# Mutating a nanobody against a RelE/ParE family toxin

The target was a toxin-antitoxin system toxin of the RelE/ParE family from an unclassified Rhizobium, possibly a single domain of it: MKLAVKPAARDDMLLQLSYLAERGGEELGLRFLHAAEQSFVRLLEYPNSGTPTTFGNSKLAGIRSWPVPGFEDIRAYYTVENGSVTILRVLHGRRNVVGILGGN

The starting binder was a 120-residue nanobody (VHH): EVQLVESGGGLVQAGGSLRLSCAASGFTISDTIIYWYRQAPGKEREWVAAISALGITFYADSVKGRFTISRDNSKNTVYLQMNSLKPEDTAVYYCNVIRFFNIYSYKRYWGQGTQVTVSS

Computed backbone of the complex, before any changes:
């Protein structure tokens, strides 16, 4: 299994890291980054562990989500294709996730 | 003994390039997060770039598109490729390594720094 992290997901992670570091100190941001990466390692081993995203939207077909341990309001959104796990976004649950993932 | 040694700094004209190296000894970098920071005279130390254990890269807005962080675990070394350098990039550049022992326990290590001077 190979890991791919889309540019938008890297930007999402930096925003979350920066937000957490500003609010709770650098150590909180570091714990988030570490926990997010441990989530990606688990998804490489068990790619279908994530919750399927809304099936009523054809643009979201095949997308799964997985919470970041210890930061459960933050979820990684990903797909699994041809031996690769692709992290599309890393979003807080208060965001408009359906609109964001749908490309609107 | 844990040691981080930065190298590759120097004097370069604006628009030029430099490649910084951070060589680690006393531990392996394979499960570490690595940061580059810089500090200009009279200013606070500022974050520049980071690379995670899985190779995910992050950049400060001021350097995005011009700097590239990379790691070579087989050489126990991290690199910062700096292109399109500006006088504002003049600073001492520090390698900073975060070594995790578990999800709650980590240690931070700093190198001694390497000087980068960009002349106009």
């Amino acid at each position: 299994m190979k890991l791919a992290v889309k540019p938008a997901a890297r930007d999402d992670m930096l925003l979350q890291l920066s937000y957490l570091a500003e609010r709770g100190g650098e150590e909180l941001g570091l714990r988030f980054l570490h926990a997010a990466e441990q989530s990606f390692v688990r998804l490489l081993e068990y790619p279908n562990s994530g919750t399927p995203t809304t099936f009523g939207n054809s643009k979201l077909a095949g997308i799964r989500s997985w919470p970041v341990p210890g930061f459960e309001d933050i979820r990684a959104y990903y797909t699994v294709e041809n031996g690769s796990v692709t992290i599309l976004r890393v979003l807080h649950g208060r965001r408009n996730v359906v609109g964001i993932l749908g490309g609107n | 003994e844990v040691q981080l040694v930065e190298s590759g700094g120097g004097l370069v004209q604006a628009g030029g390039s430099l490649r910084l190296s951070c060589a680690a000894s006393g531990f392996t970098i394979s499960d570490t997060i690595i940061y580059w920071y810089r500090q200009a005279p009279g200013k606070e130390r500022e974050w520049v770039a980071a690379i995670s254990a899985l190779g995910i890269t992050f950049y400060a807005d001021s350097v995005k598109g011009r700097f590239t962080i990379s790691r070579d675990n087989s050489k126990n070394t991290v690199y910062l490729q700096m292109n399109s350098l500006k006088p504002e990039d003049t600073a001492v550049y520090y390698c900073n390594v975060i070594r995790f022992f578990n999800i709650y326990s980590y240690k931070r290590y700093w190198g001694q720094g390497t000087q980068v001077t960009v002349s106009s």

The site was a largely helical face of the target, where hydrophobic M13, L14, L30, L33, F40 and V41 lay among polar R10, E26, E27, H34 and E37. The binder's CDR2 loop covered the region around target R10, E37 and F40, while CDR3 reached target E26, E27, L30 and H34, with CDR1 and framework residues adding contacts. Numbering runs sequentially along each chain and follows no antibody scheme.

All structures and binding changes here were computed predictions, not measurements. Each round mutated the binder's parent sequence, meaning the best design up to that point, and was compared with it.

## 1. I33→T and Y106→F

I33→T with Y106→F was predicted to reduce affinity for the target sharply. In CDR1, I33 had rested against target L33, whereas threonine hydrogen-bonded to target E37. In CDR3, phenylalanine still touched target E27 but lost the tyrosine's hydrogen bond to it and its contact with target L30. The new polar bond may have been poor payment for the hydrophobic contacts, though neither mutation was isolated. The parent stayed.

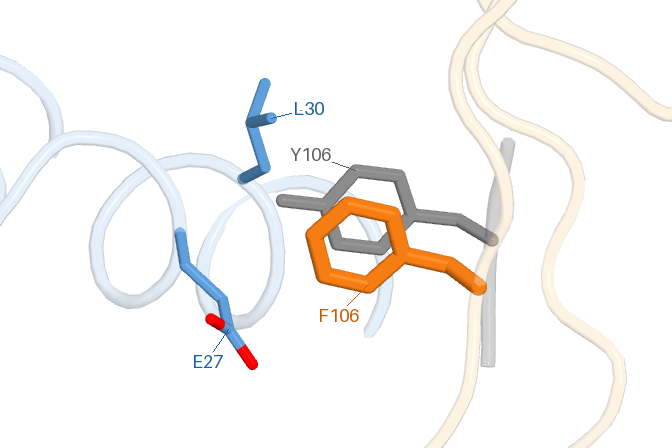
Y106→F beside target E27 and L30, with the old side chain gray, the new one orange and target residues blue. These views use one predicted model apiece and draw its polar contacts as dashes; only those that persist from model to model count as bonds in the text.

## 2. S52→R and L54→M

Upon S52→R and L54→M, the modelled complex formed far less readily. Both original CDR2 residues had hydrogen-bonded to target E37, L54 through its backbone, and L54 had also lain against target F40 and V41. The variant could not be placed reliably. Arginine might seem a natural partner for glutamate, but it may have been too long for a space that suited serine. Both mutations were dropped.

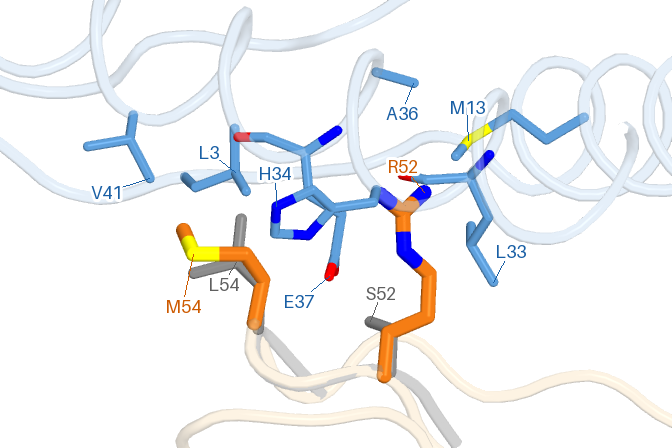
S52→R and L54→M laid onto the parent's pose, near target residues including L33, E37 and V41.

## 3. Y59→F and Y106→R

Introduced together, Y59→F and Y106→R were a setback for predicted binding. CDR2 position 59 only grazed target L14 with either ring. R106 made a salt bridge with target E27 but gave up target L30. Binder F100 lost L30 too, and binder T57 lost its hydrogen bond to target R10. The charge pair apparently did not cover these losses, and the parent was kept.

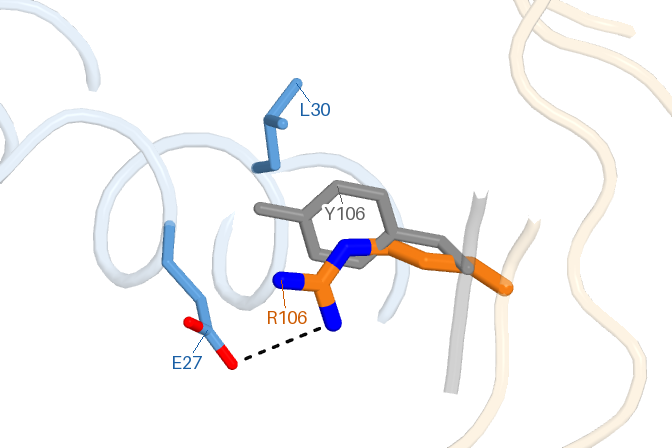
Y106→R with target E27 and L30.

## 4. L54→I and Y104→E

The L54→I, Y104→E variant was expected to bind the target less well. Isoleucine still touched target E37 but lost the backbone hydrogen bond and target F40 and V41. It branches closer to the backbone than leucine, which may have spoiled the fit. In CDR3, position 104 went from brushing target R31 to brushing target E27, a like charge for the new glutamate. Neither mutation was retained.

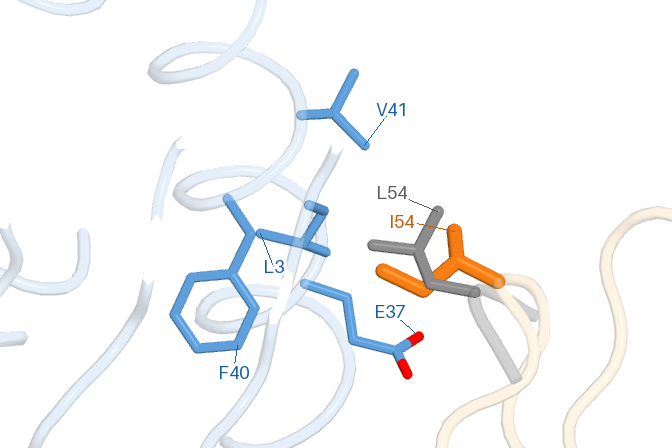
L54→I with target L3, E37, F40 and V41.

## 5. I103→S

Next came I103→S alone, and the predicted verdict was a gain. This CDR3 isoleucine had leaned on target H34, while serine only skimmed target R31 and H34. Reduced contact does not itself explain a gain, although a small polar residue may have let the loop settle better.

The variant became the parent sequence. In its model, binder L54 also reached target L3, F58 reached target R10 and Y104 lay against target R31, while Y106 no longer hydrogen-bonded to target E27.

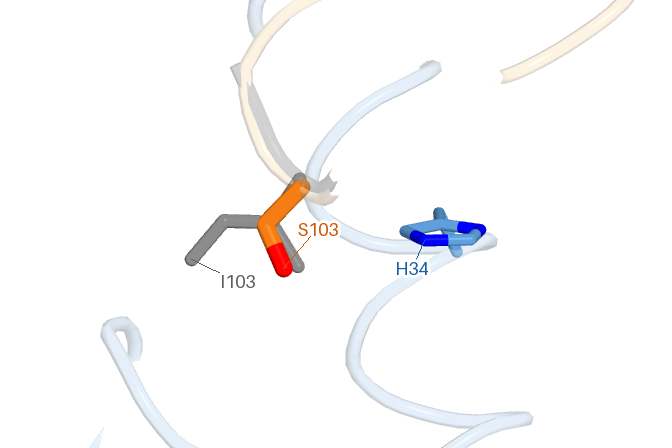
I103→S beside target H34.

## 6. L54→Y, F58→M and F100→L

L54→Y, F58→M and F100→L, compared with the new parent, were predicted to weaken affinity greatly. Besides L54, they replaced CDR2's F58, which had covered target R10, M13, L14 and L33, and CDR3's F100, which had covered target L30 and H34. No dependable complex emerged. All the replacements were fairly hydrophobic, suggesting that shape mattered too, but blame could not be divided. The set was discarded.

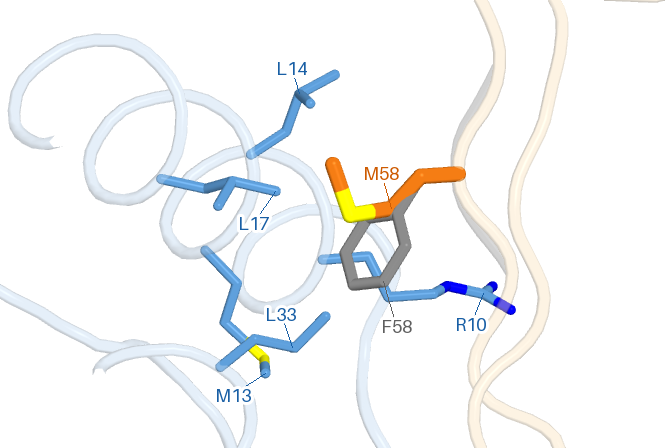
F58→M laid onto the parent's pose, with target R10, M13, L14, L17 and L33.

## 7. I33→V, A53→D and F100→Q

With I33→V, A53→D and F100→Q, the complex was predicted to form much less readily, and its geometry was uncertain. The backbone of CDR2's A53 had hydrogen-bonded to target E37, so aspartate risked putting like charges together. Valine shortened the side chain facing target L33, and glutamine removed the ring from target L30 and H34. Any of these could have contributed, and the parent remained.

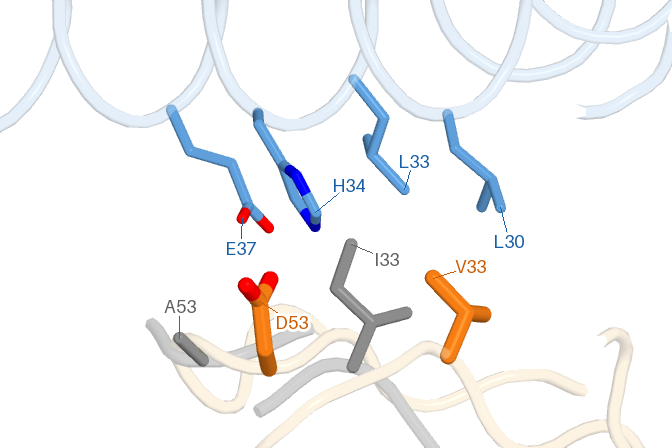
I33→V and A53→D near target L30, L33, H34 and E37.

## 8. I56→F, S103→R and Y104→W

The combination of I56→F, S103→R and Y104→W was a large setback for modelled binding. At CDR2 position 56, phenylalanine kept target V5 and F40 but exchanged target R10 for M13 and E37. R103 hardly met target H34, and W104 lost target R31.

Elsewhere, binder Y37 gained a hydrogen bond to target E26 and S52 shifted its packing from target E37 to L33, while W47 lost target L14 and F58 lost target R10. The extra bulk seemed to displace neighbours, and none of it was carried forward.

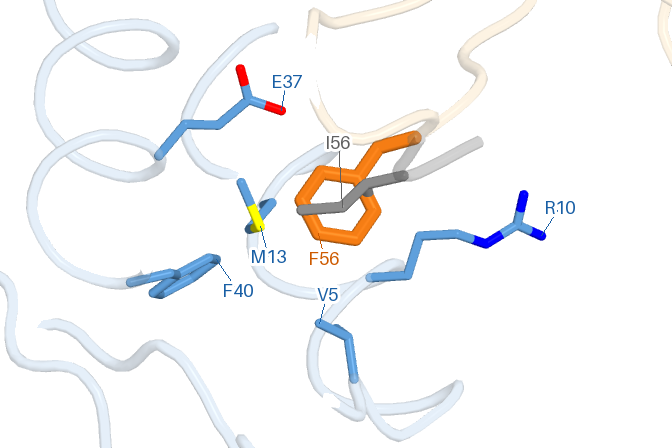
I56→F among target V5, R10, M13, E37 and F40.

## 9. I56→F, Y104→G and Y106→L

The I56→F, Y104→G, Y106→L variant probably bound less well, according to the prediction. F56 reached target V5, M13 and E37 but neither R10 nor F40. G104 traded side-chain packing on target R31 for a backbone hydrogen bond, and L106 kept target E27 but lost L30. Binder W47 and S52 again lost packing, as did F58, hinting that a ring at 56 crowded this region. The parent was unchanged.

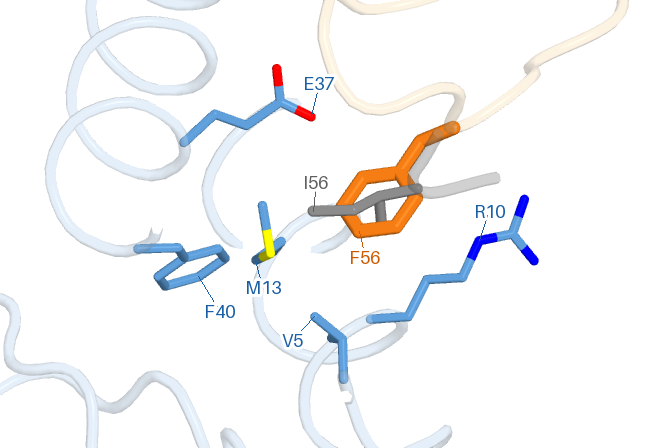
I56→F with target V5, R10, M13, E37 and F40.

## 10. D31→G and Y106→F

D31→G was assessed with Y106→F, and the computed verdict was a gain. CDR1 position 31 made no lasting target contact before or after. F106 held both target E27 and L30, unlike in round 1, and this parent's tyrosine had no hydrogen bond to lose. Binder Y37 gained a hydrogen bond to target E26 and F100 reached target R31, while framework K64 lost its salt bridge with target D11. Neither mutation could be credited alone, and both entered the parent sequence.

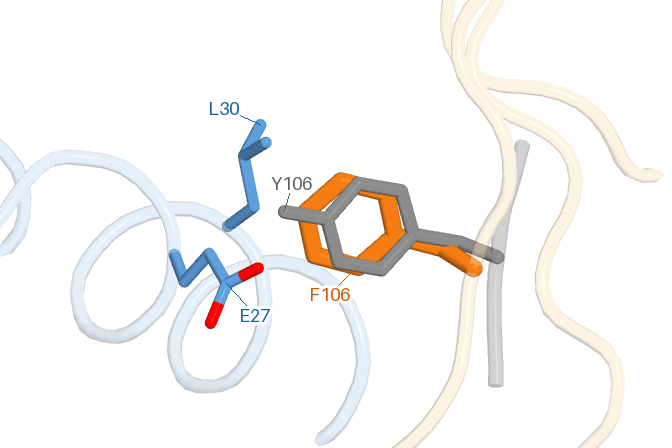
Y106→F against target E27 and L30.

## 11. F58→R and F106→L

F58→R with F106→L was predicted to lower affinity steeply. One ring had covered target R10, M13, L14 and L33, and the other target E27 and L30. With both gone, the binder had no reliable placement. Leucine at 106 had already failed to reach target L30 in round 9, but its effect here could not be separated from the arginine's. Both were dropped.

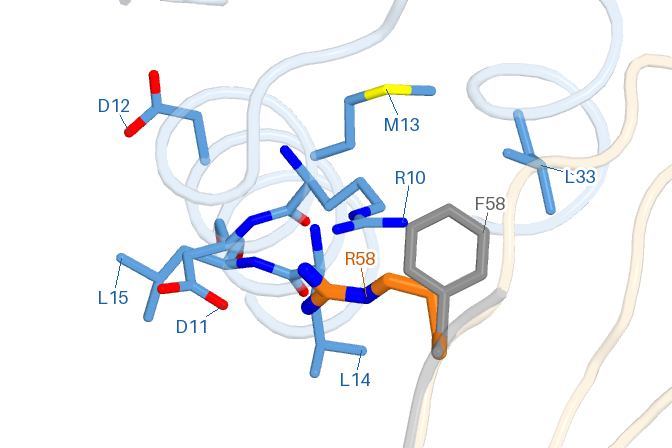
F58→R laid onto the parent's pose, near target residues including R10, M13, L14 and L33.

## 12. Y59→V

Upon Y59→V, the modelled complex formed about as readily as before. Both side chains made only glancing contact with target L14, so the ring appeared to contribute little to the interface. The parent kept its tyrosine.

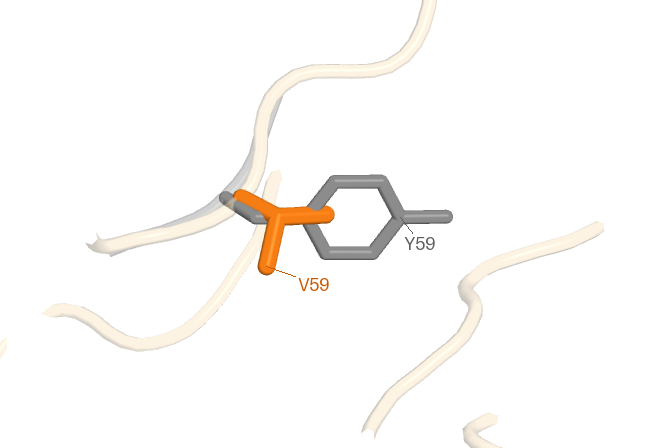
Y59→V, with no target residue close enough to be drawn.

## 13. I98→D

Introduced into this binder, I98→D was a setback for predicted binding. The CDR3 isoleucine had sat against target L30, which aspartate scarcely reached. A short, charged side chain was presumably a poor partner for leucine, whose surface offers nothing to replace the water around a carboxylate. I98 stayed.

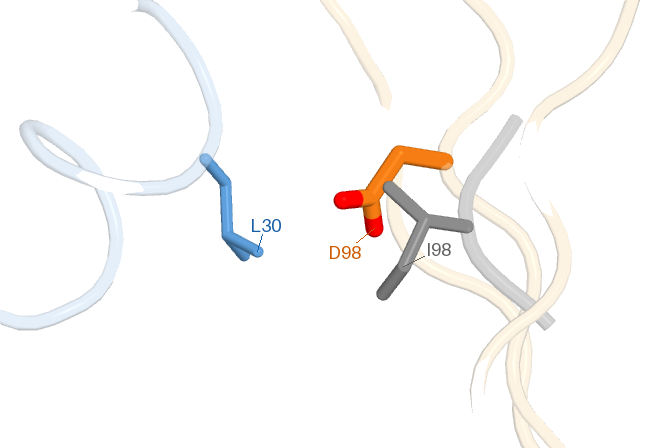
I98→D beside target L30.

## 14. I98→V

The I98→V variant was expected to bind about equally well. Valine, one carbon smaller, preserved the contact with target L30. Together with the aspartate result, this suggested that hydrophobic character mattered more here than exact size. The parent was not replaced.

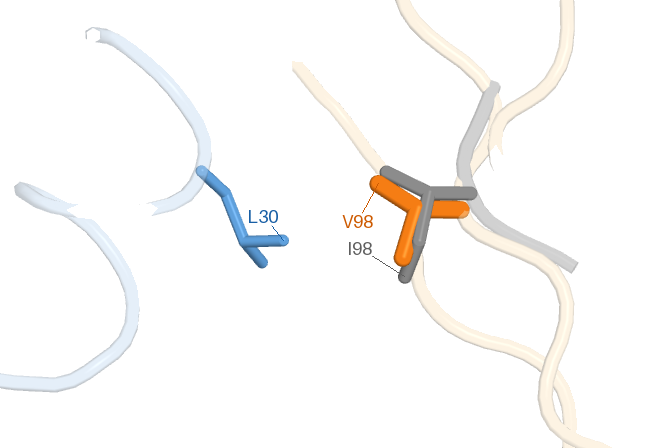
I98→V beside target L30.

## 15. S52→A and F58→L

For S52→A with F58→L, the predicted verdict was a loss. Alanine touched target L33 and E37 but lacked the hydroxyl that had hydrogen-bonded to E37. Leucine kept target R10 and L33 while losing M13 and L14. Binder I33 gained target H34 and K64 regained its salt bridge with target D11, evidently without making up the difference. The pair was set aside.

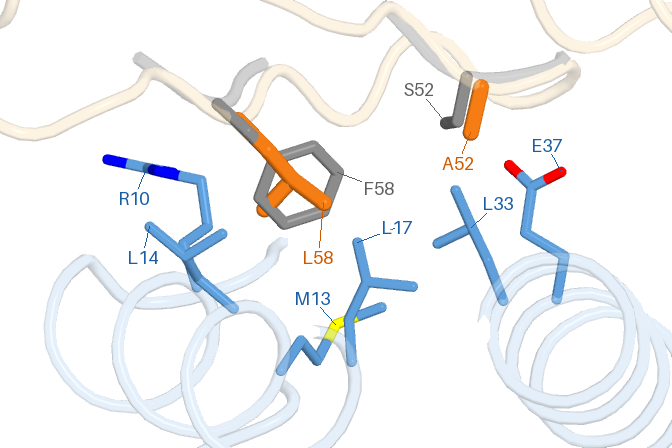
F58→L and S52→A with target R10, M13, L14, L17, L33 and E37.

## 16. Y35→S and L54→I

Y35→S and L54→I, compared with the parent, were predicted to reduce affinity. In CDR1, serine lost the tyrosine's contact with target L30. I54 retained target E37 and F40 but lost L3, V41 and, as in round 4, the backbone hydrogen bond to E37. Binder W47 also left target L14. The recurring loss suggested that leucine's shape helped position CDR2, and the parent stood.

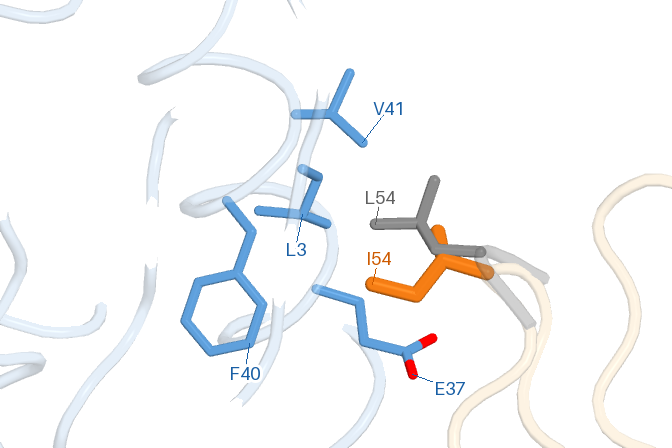
L54→I near target L3, E37, F40 and V41.

## 17. F58→R, I98→V and S105→N

Upon F58→R, I98→V and S105→N, the complex was predicted to form more readily. R58 lay along target L14 and L17, plausibly using the hydrocarbon part of its side chain, and gave up target R10, M13 and L33. V98 kept target L30, and CDR3 position 105 remained without a stable contact.

Binder I33 gained target L30, I56 gained target L14 and S52 moved its packing from target E37 to L33. Binder Y37's hydrogen bond and W47's contact with target L14 disappeared. Since I98→V alone had been neutral and F58→R had been part of a large loss in round 11, the benefit may have depended on the combination. All three mutations joined the parent sequence.

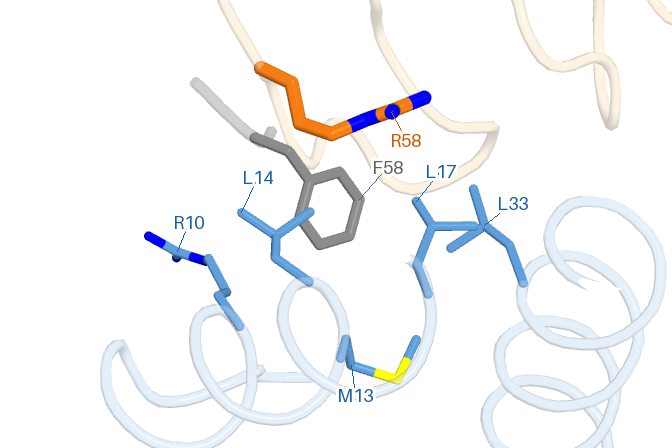
F58→R with target R10, M13, L14, L17 and L33.

## 18. Y35→D, F100→Y and Y104→V

Introduced together, Y35→D, F100→Y and Y104→V were a major setback for predicted binding. Y35 had lightly touched target E26 and L30, F100 had covered target L30, R31 and H34, and Y104 had rested on target R31. The variant gave no trustworthy arrangement. Repulsion from target E26, an awkward hydroxyl at 100 and the lost ring at 104 were all possible causes. The parent was retained.

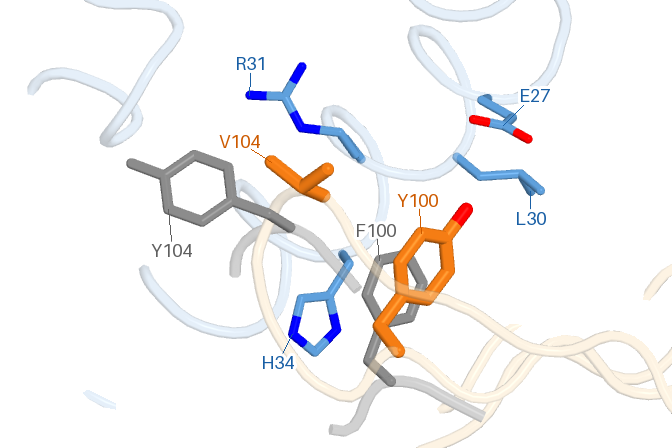
F100→Y and Y104→V laid onto the parent's pose, with target E27, L30, R31 and H34.

## The final design and what the target favored

The best design came from round 17 and carried D31→G, F58→R, I98→V, I103→S, S105→N and Y106→F. It was predicted to bind far better than the start, with a confidently modelled interface.

Its sequence was: EVQLVESGGGLVQAGGSLRLSCAASGFTISGTIIYWYRQAPGKEREWVAAISALGITRYADSVKGRFTISRDNSKNTVYLQMNSLKPEDTAVYYCNVVRFFNSYNFKRYWGQGTQVTVSS

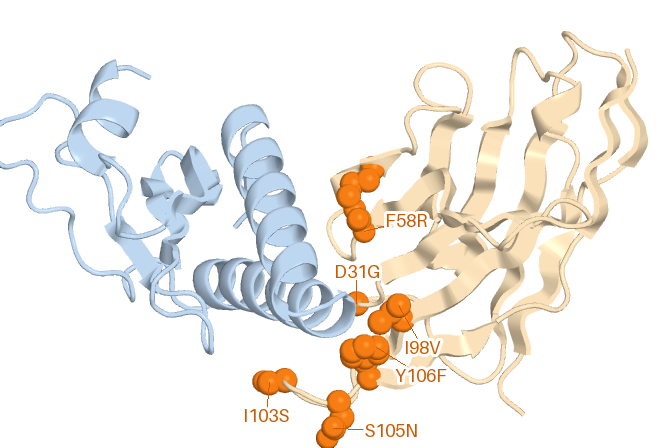
The whole final complex, with the target pale blue, the binder pale orange and side chains that differ from the start as orange spheres.

In CDR2, the predictions favored hydrogen bonds to target E37 from a small serine at 52 and the backbone of A53 and L54. Leucine at 54 also covered target L3 and F40, and isoleucine at 56 covered target R10, M13 and L14. Position 58 worked with phenylalanine or, in the final combination, arginine lying along target L14 and L17.

Around target L30, the predictions favored hydrophobic side chains: isoleucine at 33, isoleucine or valine at 98, phenylalanine at 100 and an aromatic ring at 106. At the edge, binder Y104 met target R31, R108 kept its salt bridge with target E26, and serine was preferred to isoleucine at 103.

The clearest thing to avoid was aspartate at 98. Variants that replaced S52, L54 or F100, enlarged I56, or put an acid near target E26, E27 or E37 also fared worse, although always with other mutations present. Overall, the predictions favored keeping the hydrophobic patch covered and target E37 hydrogen-bonded over trading either for a new polar contact.